# Fitting a nanobody to an acidic face of a FlbD family protein

The target, a flagellar FlbD family protein from Chryseobacterium, offers a surface on which glutamates are interspersed with hydrophobic side chains and strand backbone. Covering the hydrophobic parts is rewarding, but pulling a carboxylate or a backbone amide away from water is costly unless it gets a new partner. A binder has to manage both at once.

Target sequence, possibly one domain of the protein: MIELLEIHGNPIELNINEIRRYRGTDSPKNGTWIEMNSGTEFRVFESFEEVDEKVEEQKRKATLTNK

Starting nanobody: QVQLQESGGGLVQAGESLRLSCAASGGTSSINIMGWFRQAPGKEREFVASILVDGRGSYAMDFVKGRFTISRDNSKNTLYLQMNSLKPEDTAVYYCAAYVRNRDRPGKLPYNYWGQGTQVTVSS

All structures and effects on binding here are computed estimates, and none is measured. Residues are numbered sequentially along each chain, without an antibody scheme. Each mutant is compared with the incumbent, the best design so far. Initially that is the starting nanobody, which has no reliable pose on the target. Mutations are always in the binder.

## Thr108, Gln109 and His111

With threonine in place of Lys108, glutamine in place of Leu109 and histidine in place of Tyr111, the nanobody is predicted to bind worse. CDR3 gives up a positive charge and some hydrophobic surface. Neither version docks convincingly, so no contact explains the loss.

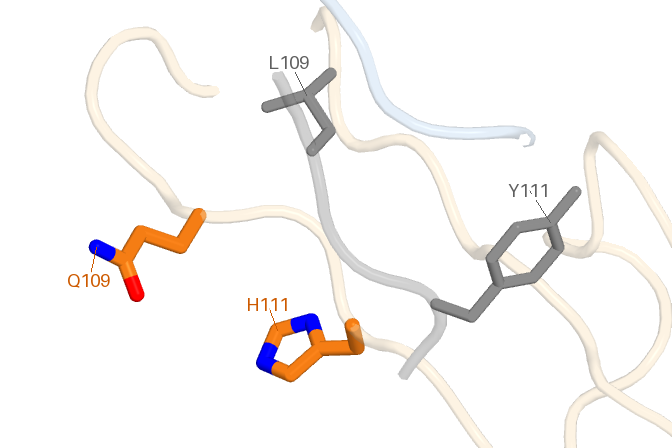
Gln109 and His111, with old side chains gray and new ones orange; target residues, blue in these close-ups, are too distant to appear here. The close-ups each come from a single predicted structure, whose polar contacts are dashed; the text counts only contacts that most of the models share.

## Gly105, Gly109 and Phe111

Glycine in place of Arg105, glycine in place of Leu109 and phenylalanine in place of Tyr111 are together computed to be unfavorable. Glycines can make a loop costlier to order, but with the pose still uncertain, that is conjecture.

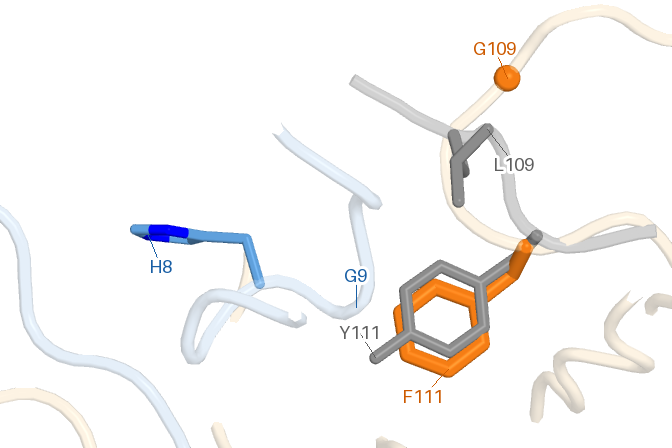
Phe111 and Gly109, with target His8 and Gly9.

## Arg111

Arginine in place of Tyr111 is predicted to be deleterious. No dependable pose emerges, so simply adding positive charge to CDR3 seems insufficient, even against an acidic target.

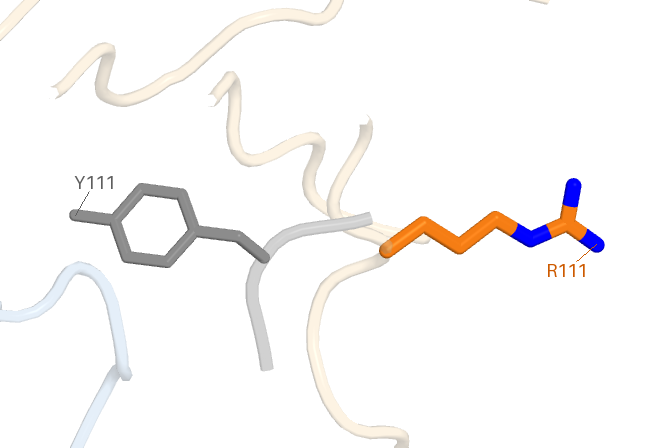
Arginine in place of Tyr111, with no target residue near enough to draw.

## Leu33, Arg108 and Asn109

Predicted affinity is lower with leucine in place of Ile33, arginine in place of Lys108 and asparagine in place of Leu109. The first two, in CDR1 and CDR3, are conservative, while the third makes a hydrophobic position polar. Docking remains unresolved, and the blame cannot be assigned.

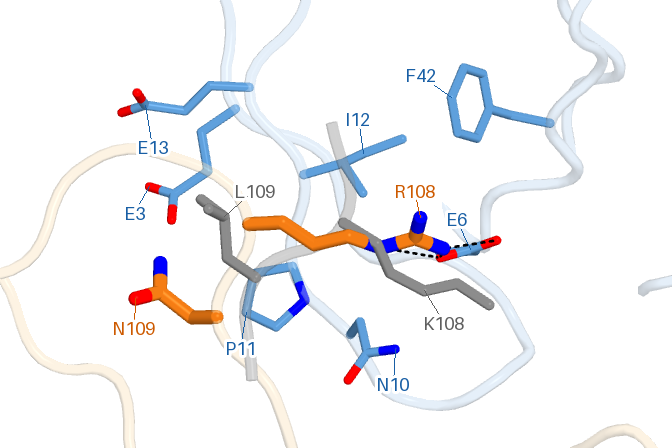
Asn109 and Arg108, with target residues including Glu6, Pro11 and Phe42.

## His32

Histidine in place of Asn32 is predicted to be neutral. Both side chains can donate and accept hydrogen bonds, and neither gives this CDR1 position a trustworthy placement on the target. The incumbent stays.

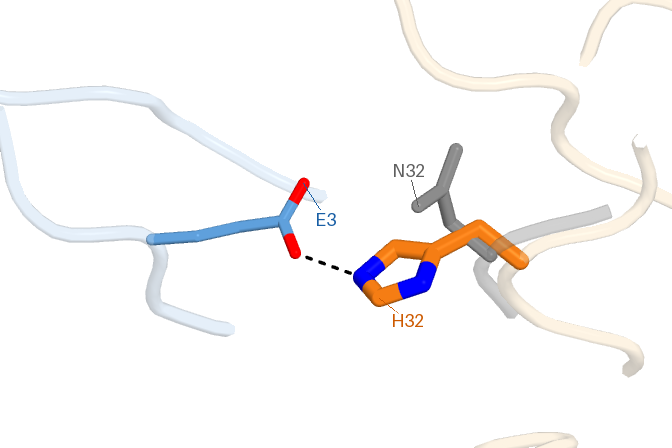
Histidine in place of Asn32, with target Glu3.

## Leu33 and Ala106

The mutant with leucine in place of Ile33 and alanine in place of Pro106 is predicted to bind worse. It shifts a side-chain branch in CDR1 and frees the CDR3 backbone, but there are no reliable contacts to interpret.

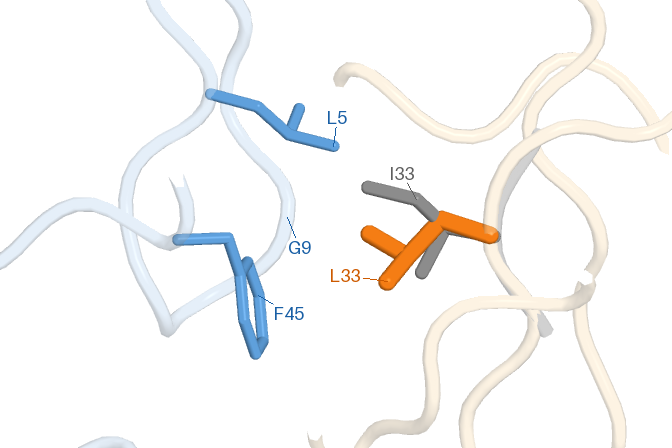
Leucine in place of Ile33, with target Leu5, Gly9 and Phe45.

## Pro105

Proline in place of Arg105 is computed to be unfavorable. It removes a charge and a backbone NH while restricting CDR3. Without a settled pose, these effects cannot be told apart.

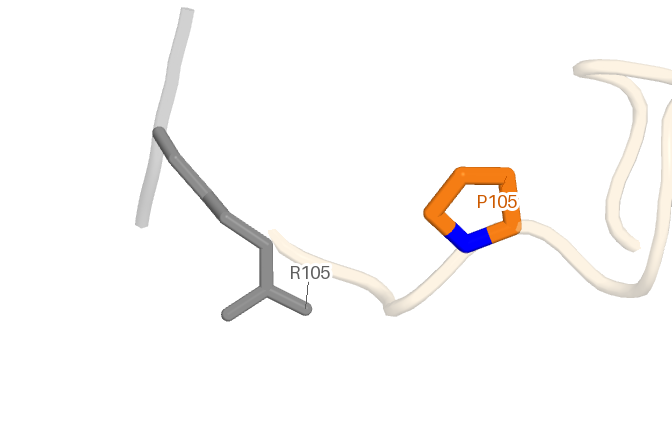
Proline in place of Arg105, with no target residue in drawing range.

## Ile59, Met99 and His110

Isoleucine in place of Tyr59, methionine in place of Tyr99 and histidine in place of Pro110 are jointly predicted to be deleterious. CDR2 and CDR3 each lose a tyrosine, though the uncertain docking leaves the cause open. The starting nanobody remains the incumbent.

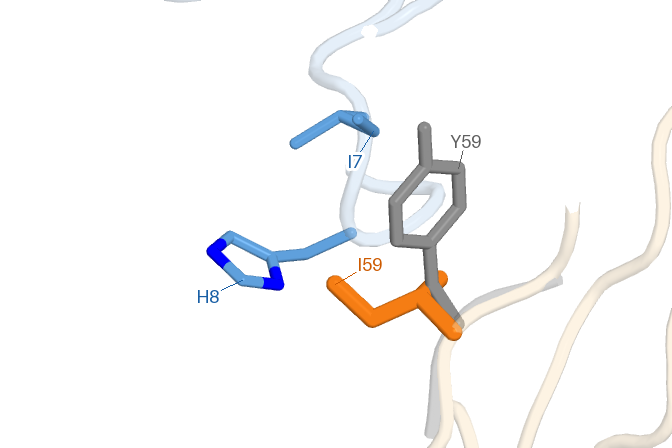
Isoleucine in place of Tyr59, with target Ile7 and His8.

## Trp52, Arg108 and Tyr109

With tryptophan in place of Leu52, arginine in place of Lys108 and tyrosine in place of Leu109, predicted affinity is higher, and this mutant becomes the incumbent.

A well-defined pose now appears. In CDR2, Trp52 rests against target Glu3. In CDR3, Arg108 forms a salt bridge with target Glu6 and lies against Asn10, Ile12 and Phe42. Arginine suits such mixed surroundings because its flat, charged tip can also pack. Tyr109 leans on target Glu13, hydrogen bonds through backbone with Asn10, and pairs main chain to main chain with Pro11.

No single mutation can claim the gain. Arg108 also appeared alongside Leu33 and Asn109 without producing a clear pose, so its context probably matters.

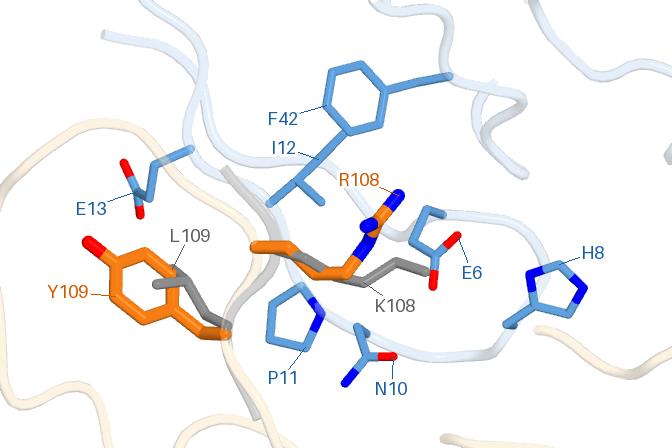
Arg108 and Tyr109, with target residues including Glu6, Asn10, Pro11, Ile12, Glu13 and Phe42.

## Tyr101 and Pro105

Tyrosine in place of Arg101 with proline in place of Arg105 is predicted to be strongly deleterious. In the incumbent's CDR3, Arg101 forms salt bridges with target Glu3 and Glu13, whereas Arg105 only grazes Met1 and Glu13. The mutant has no reliable pose. Arg101 looks like the greater loss, but this pairing cannot establish that.

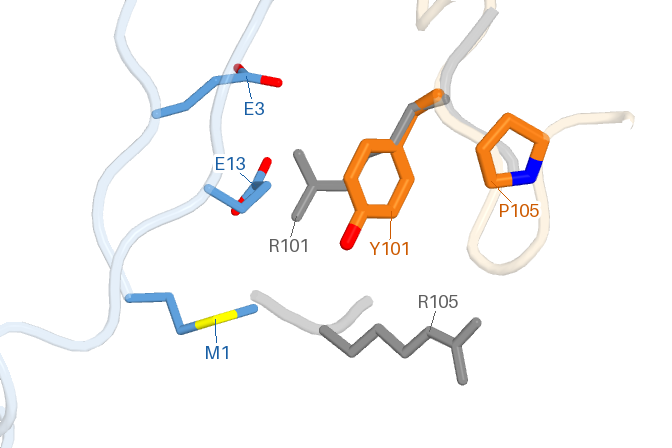
Tyr101 and Pro105 overlaid on the incumbent's pose, with target Met1, Glu3 and Glu13.

## Ala106

Alanine in place of Pro106 is predicted to be neutral. The proline packs against target Met1, while alanine brushes Met1, Glu13 and Asn15. The ring's contact apparently contributes little here, and the incumbent keeps Pro106.

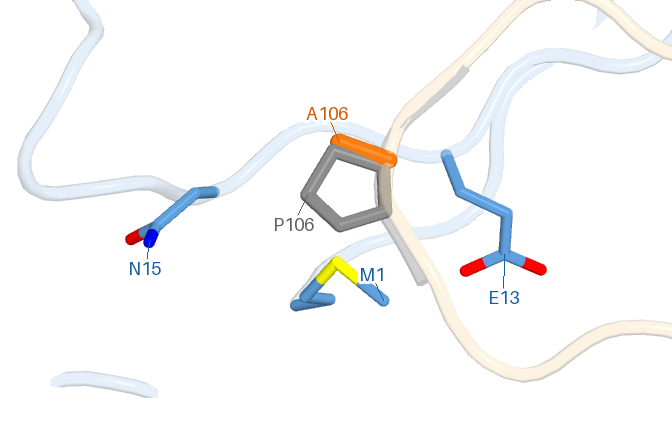
Alanine in place of Pro106, with target Met1, Glu13 and Asn15.

## Tyr101

With only tyrosine in place of Arg101, the nanobody is predicted to bind far worse. The salt bridges to target Glu3 and Glu13 go, and so does the defined pose. Tyrosine can donate a hydrogen bond but cannot offset a carboxylate's charge, which is the likely difficulty. This mutation alone is enough to account for the drop seen when Pro105 accompanied it.

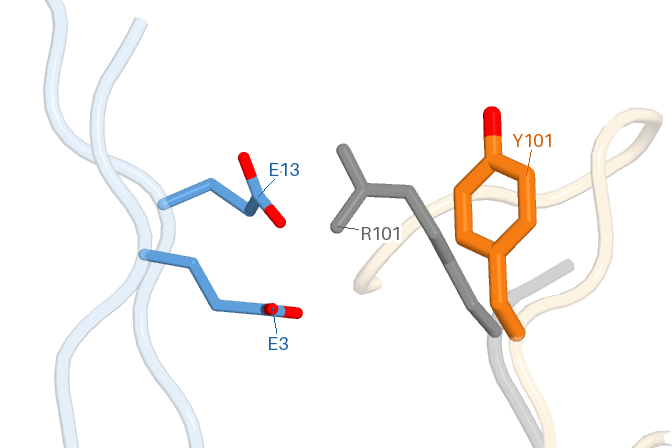
Tyr101 overlaid on the incumbent's pose, with target Glu3 and Glu13.

## His32, Leu33 and Tyr101

Histidine in place of Asn32, leucine in place of Ile33 and tyrosine in place of Arg101 are computed to be highly unfavorable. In the incumbent, Asn32 has no consistent partner and Ile33 packs against target Pro11. The pose is again lost. Since Tyr101 does that by itself, we learn only that these CDR1 mutations do not compensate.

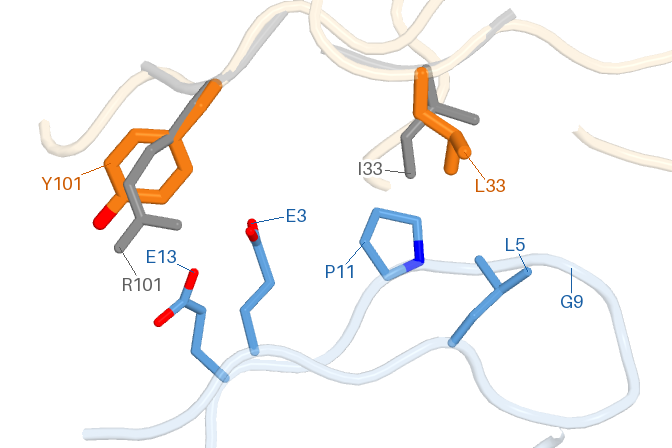
Tyr101 and Leu33 overlaid on the incumbent's pose, with target Glu3, Leu5, Gly9, Pro11 and Glu13.

## Tyr101 and Met104

Predicted affinity is much lower with tyrosine in place of Arg101 and methionine in place of Asp104. Binder Asp104 sits near target Glu13, so removing its charge could relieve repulsion. Any such relief fails to make up for the missing arginine, and the mutant does not dock reliably.

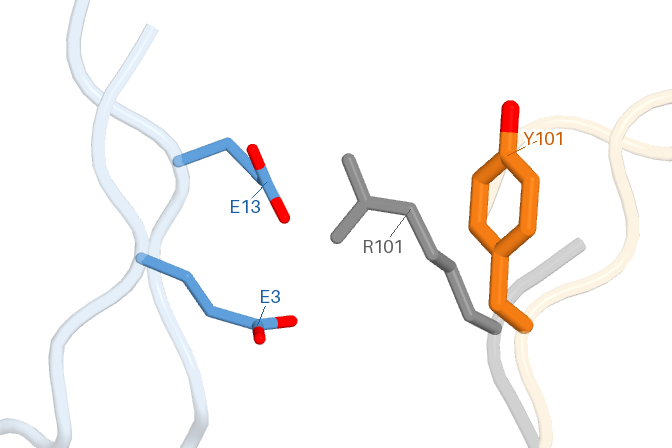
Tyr101 overlaid on the incumbent's pose, with target Glu3 and Glu13.

## Asp59

Aspartate in place of Tyr59 is predicted to be severely deleterious. The tyrosine, in CDR2, packs against target Leu5 and Phe45, and without it no clear pose survives. Aspartate probably covers this hydrophobic patch poorly, and it would bring negative charge toward target Glu46 and Glu50.

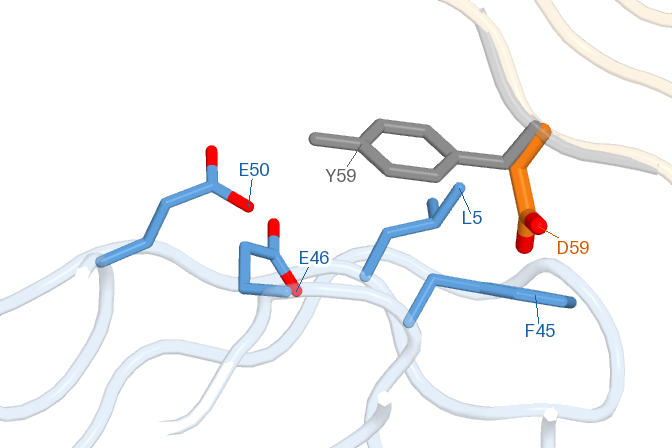
Asp59 overlaid on the incumbent's pose, with target Leu5, Phe45, Glu46 and Glu50.

## Thr110

Threonine in place of Pro110 is predicted to be beneficial, and it is carried forward. Both residues make only glancing contact with target Asn10, so the local contacts do not explain the gain.

The differences lie elsewhere. Binder Tyr59 now packs against target Glu46, binder Met61 reaches target Ile7, and binder Asp62 hydrogen bonds to the backbone of target Lys29. Binder Tyr111 loses its packing on target Pro11. Releasing proline's constraint on CDR3 may let the whole nanobody settle differently.

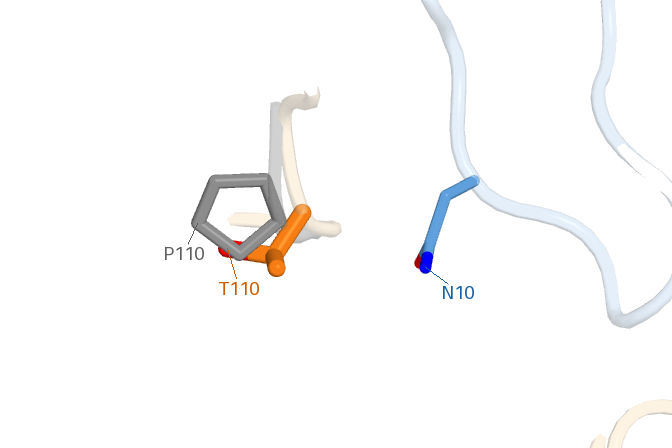
Threonine in place of Pro110, with target Asn10.

## Tyr52 and Lys56

Tyrosine in place of Trp52 with lysine in place of Arg56 is computed to be favorable, giving a new incumbent.

Trp52 only packed against target Glu3. Tyr52 packs against Glu3 and Leu5, hydrogen bonds to their backbone, and also hydrogen bonds to Glu46 and Lys54. Its smaller ring and hydroxyl seem well matched to this partly polar spot. Also in CDR2, Arg56 had a salt bridge with target Glu3 but lay near the like charge of target Lys54. Lys56 merely skims target Lys54 and Glu57.

CDR1 engages further: Asn32 hydrogen bonds to target Glu3, and Ile33 packs against Glu3 and Leu5. Meanwhile, binder Arg101 loses its bridge to Glu3, and the recent contacts with target Ile7 and Lys29 disappear. The contacts point toward Tyr52, but the two mutations share the credit.

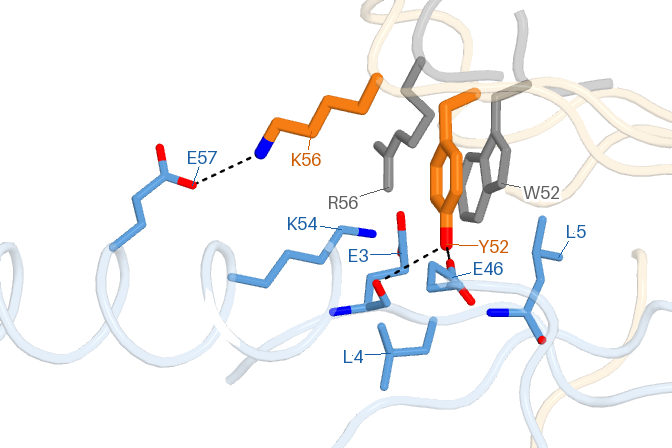
Tyr52 and Lys56, with target Glu3, Leu4, Leu5, Glu46, Lys54 and Glu57.

## Trp52 and Ala106

With tryptophan in place of Tyr52 and alanine in place of Pro106, the nanobody is predicted to bind much worse. Tryptophan packs against target Glu3 and Leu4 but makes none of the tyrosine's hydrogen bonds. Binder Ile33 loses contact with target Glu3 and Pro11, and binder Tyr59 stops packing against target Glu50. Ala106 again trades packing on target Met1 for light touches.

Because Ala106 was neutral in an earlier background, position 52 is the likelier cause. Tryptophan can support a pose, but tyrosine appears to fit better.

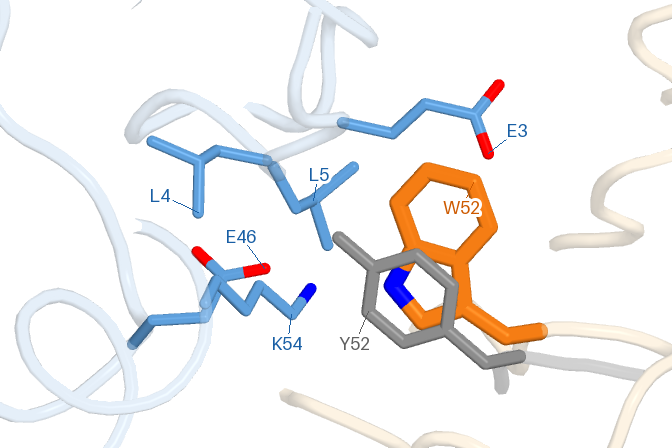
Tryptophan in place of Tyr52, with target Glu3, Leu4, Leu5, Glu46 and Lys54.

## Lys59 and Gly99

Lysine in place of Tyr59 with glycine in place of Tyr99 is computed to be very unfavorable. In the incumbent, Tyr59 packs against target Leu5, Phe45, Glu46 and Glu50 and hydrogen bonds to Glu50. Tyr99 covers target Pro11 and hydrogen bonds to Glu13. With both rings gone, the pose is no longer reliable. Lysine's charge should suit the nearby glutamates, so lost packing is a plausible cause, though the two positions cannot be separated.

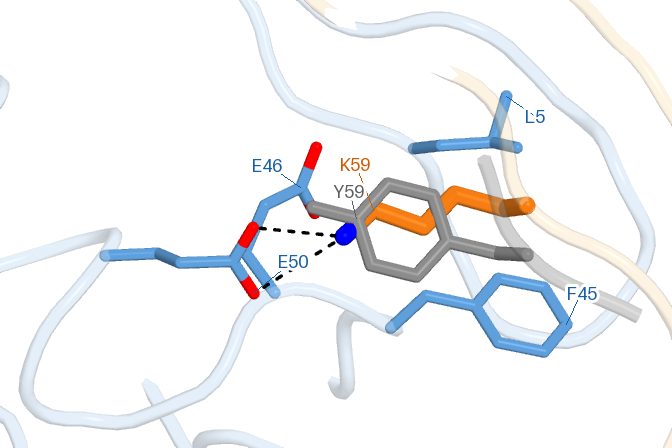
Lysine in place of Tyr59, with target Leu5, Phe45, Glu46 and Glu50.

## What this target wants from a binder

The best design overall carries Tyr52, Lys56, Arg108, Tyr109 and Thr110. It has a confidently modelled interface and is predicted to bind far better than the starting nanobody.

Final nanobody: QVQLQESGGGLVQAGESLRLSCAASGGTSSINIMGWFRQAPGKEREFVASIYVDGKGSYAMDFVKGRFTISRDNSKNTLYLQMNSLKPEDTAVYYCAAYVRNRDRPGRYTYNYWGQGTQVTVSS

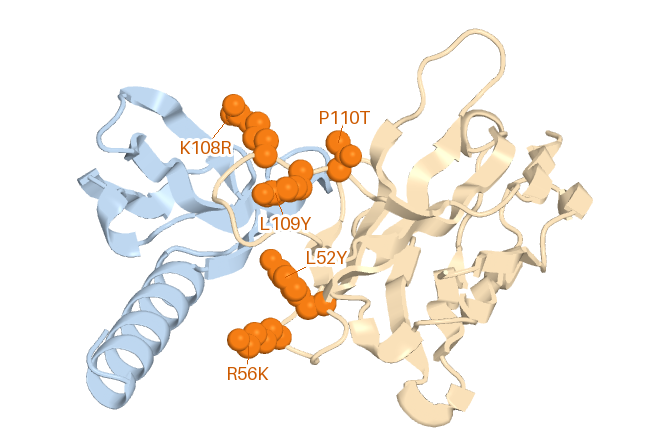
The final complex, with the target pale blue, the binder pale orange and side chains that differ from the start as orange spheres.

The predictions favor positive charge where it meets a particular carboxylate: binder Arg101 at target Glu13, and binder Arg108 at target Glu6, where it also packs against Ile12 and Phe42. The evidence is firmer for Arg101, which was mutated alone.

They also favor tyrosines that combine packing with hydrogen bonding. Binder Tyr52 and Tyr59 cover the region around target Leu5, Glu46 and Glu50, while Tyr99, Tyr109 and Tyr111 gather around target Pro11. Binder Ile33 adds hydrophobic contact with target Leu5 and Pro11, and the framework's Phe47 and Met61 lie against target His8 and Phe45.

Backbone matters too. The main chain of binder Gly107 and Tyr109 pairs with that of target Glu13 and Pro11, respectively. Just beyond them, threonine is preferred to proline at 110, while position 106 tolerated alanine when it was the only mutation.

The predictions argue against replacing Arg101 with tyrosine, putting aspartate at 59, removing Tyr59 and Tyr99 together, and probably returning to tryptophan at 52. Against this acidic surface, they favor side chains that cover its hydrophobic patches while giving the neighboring glutamates and backbone a polar partner.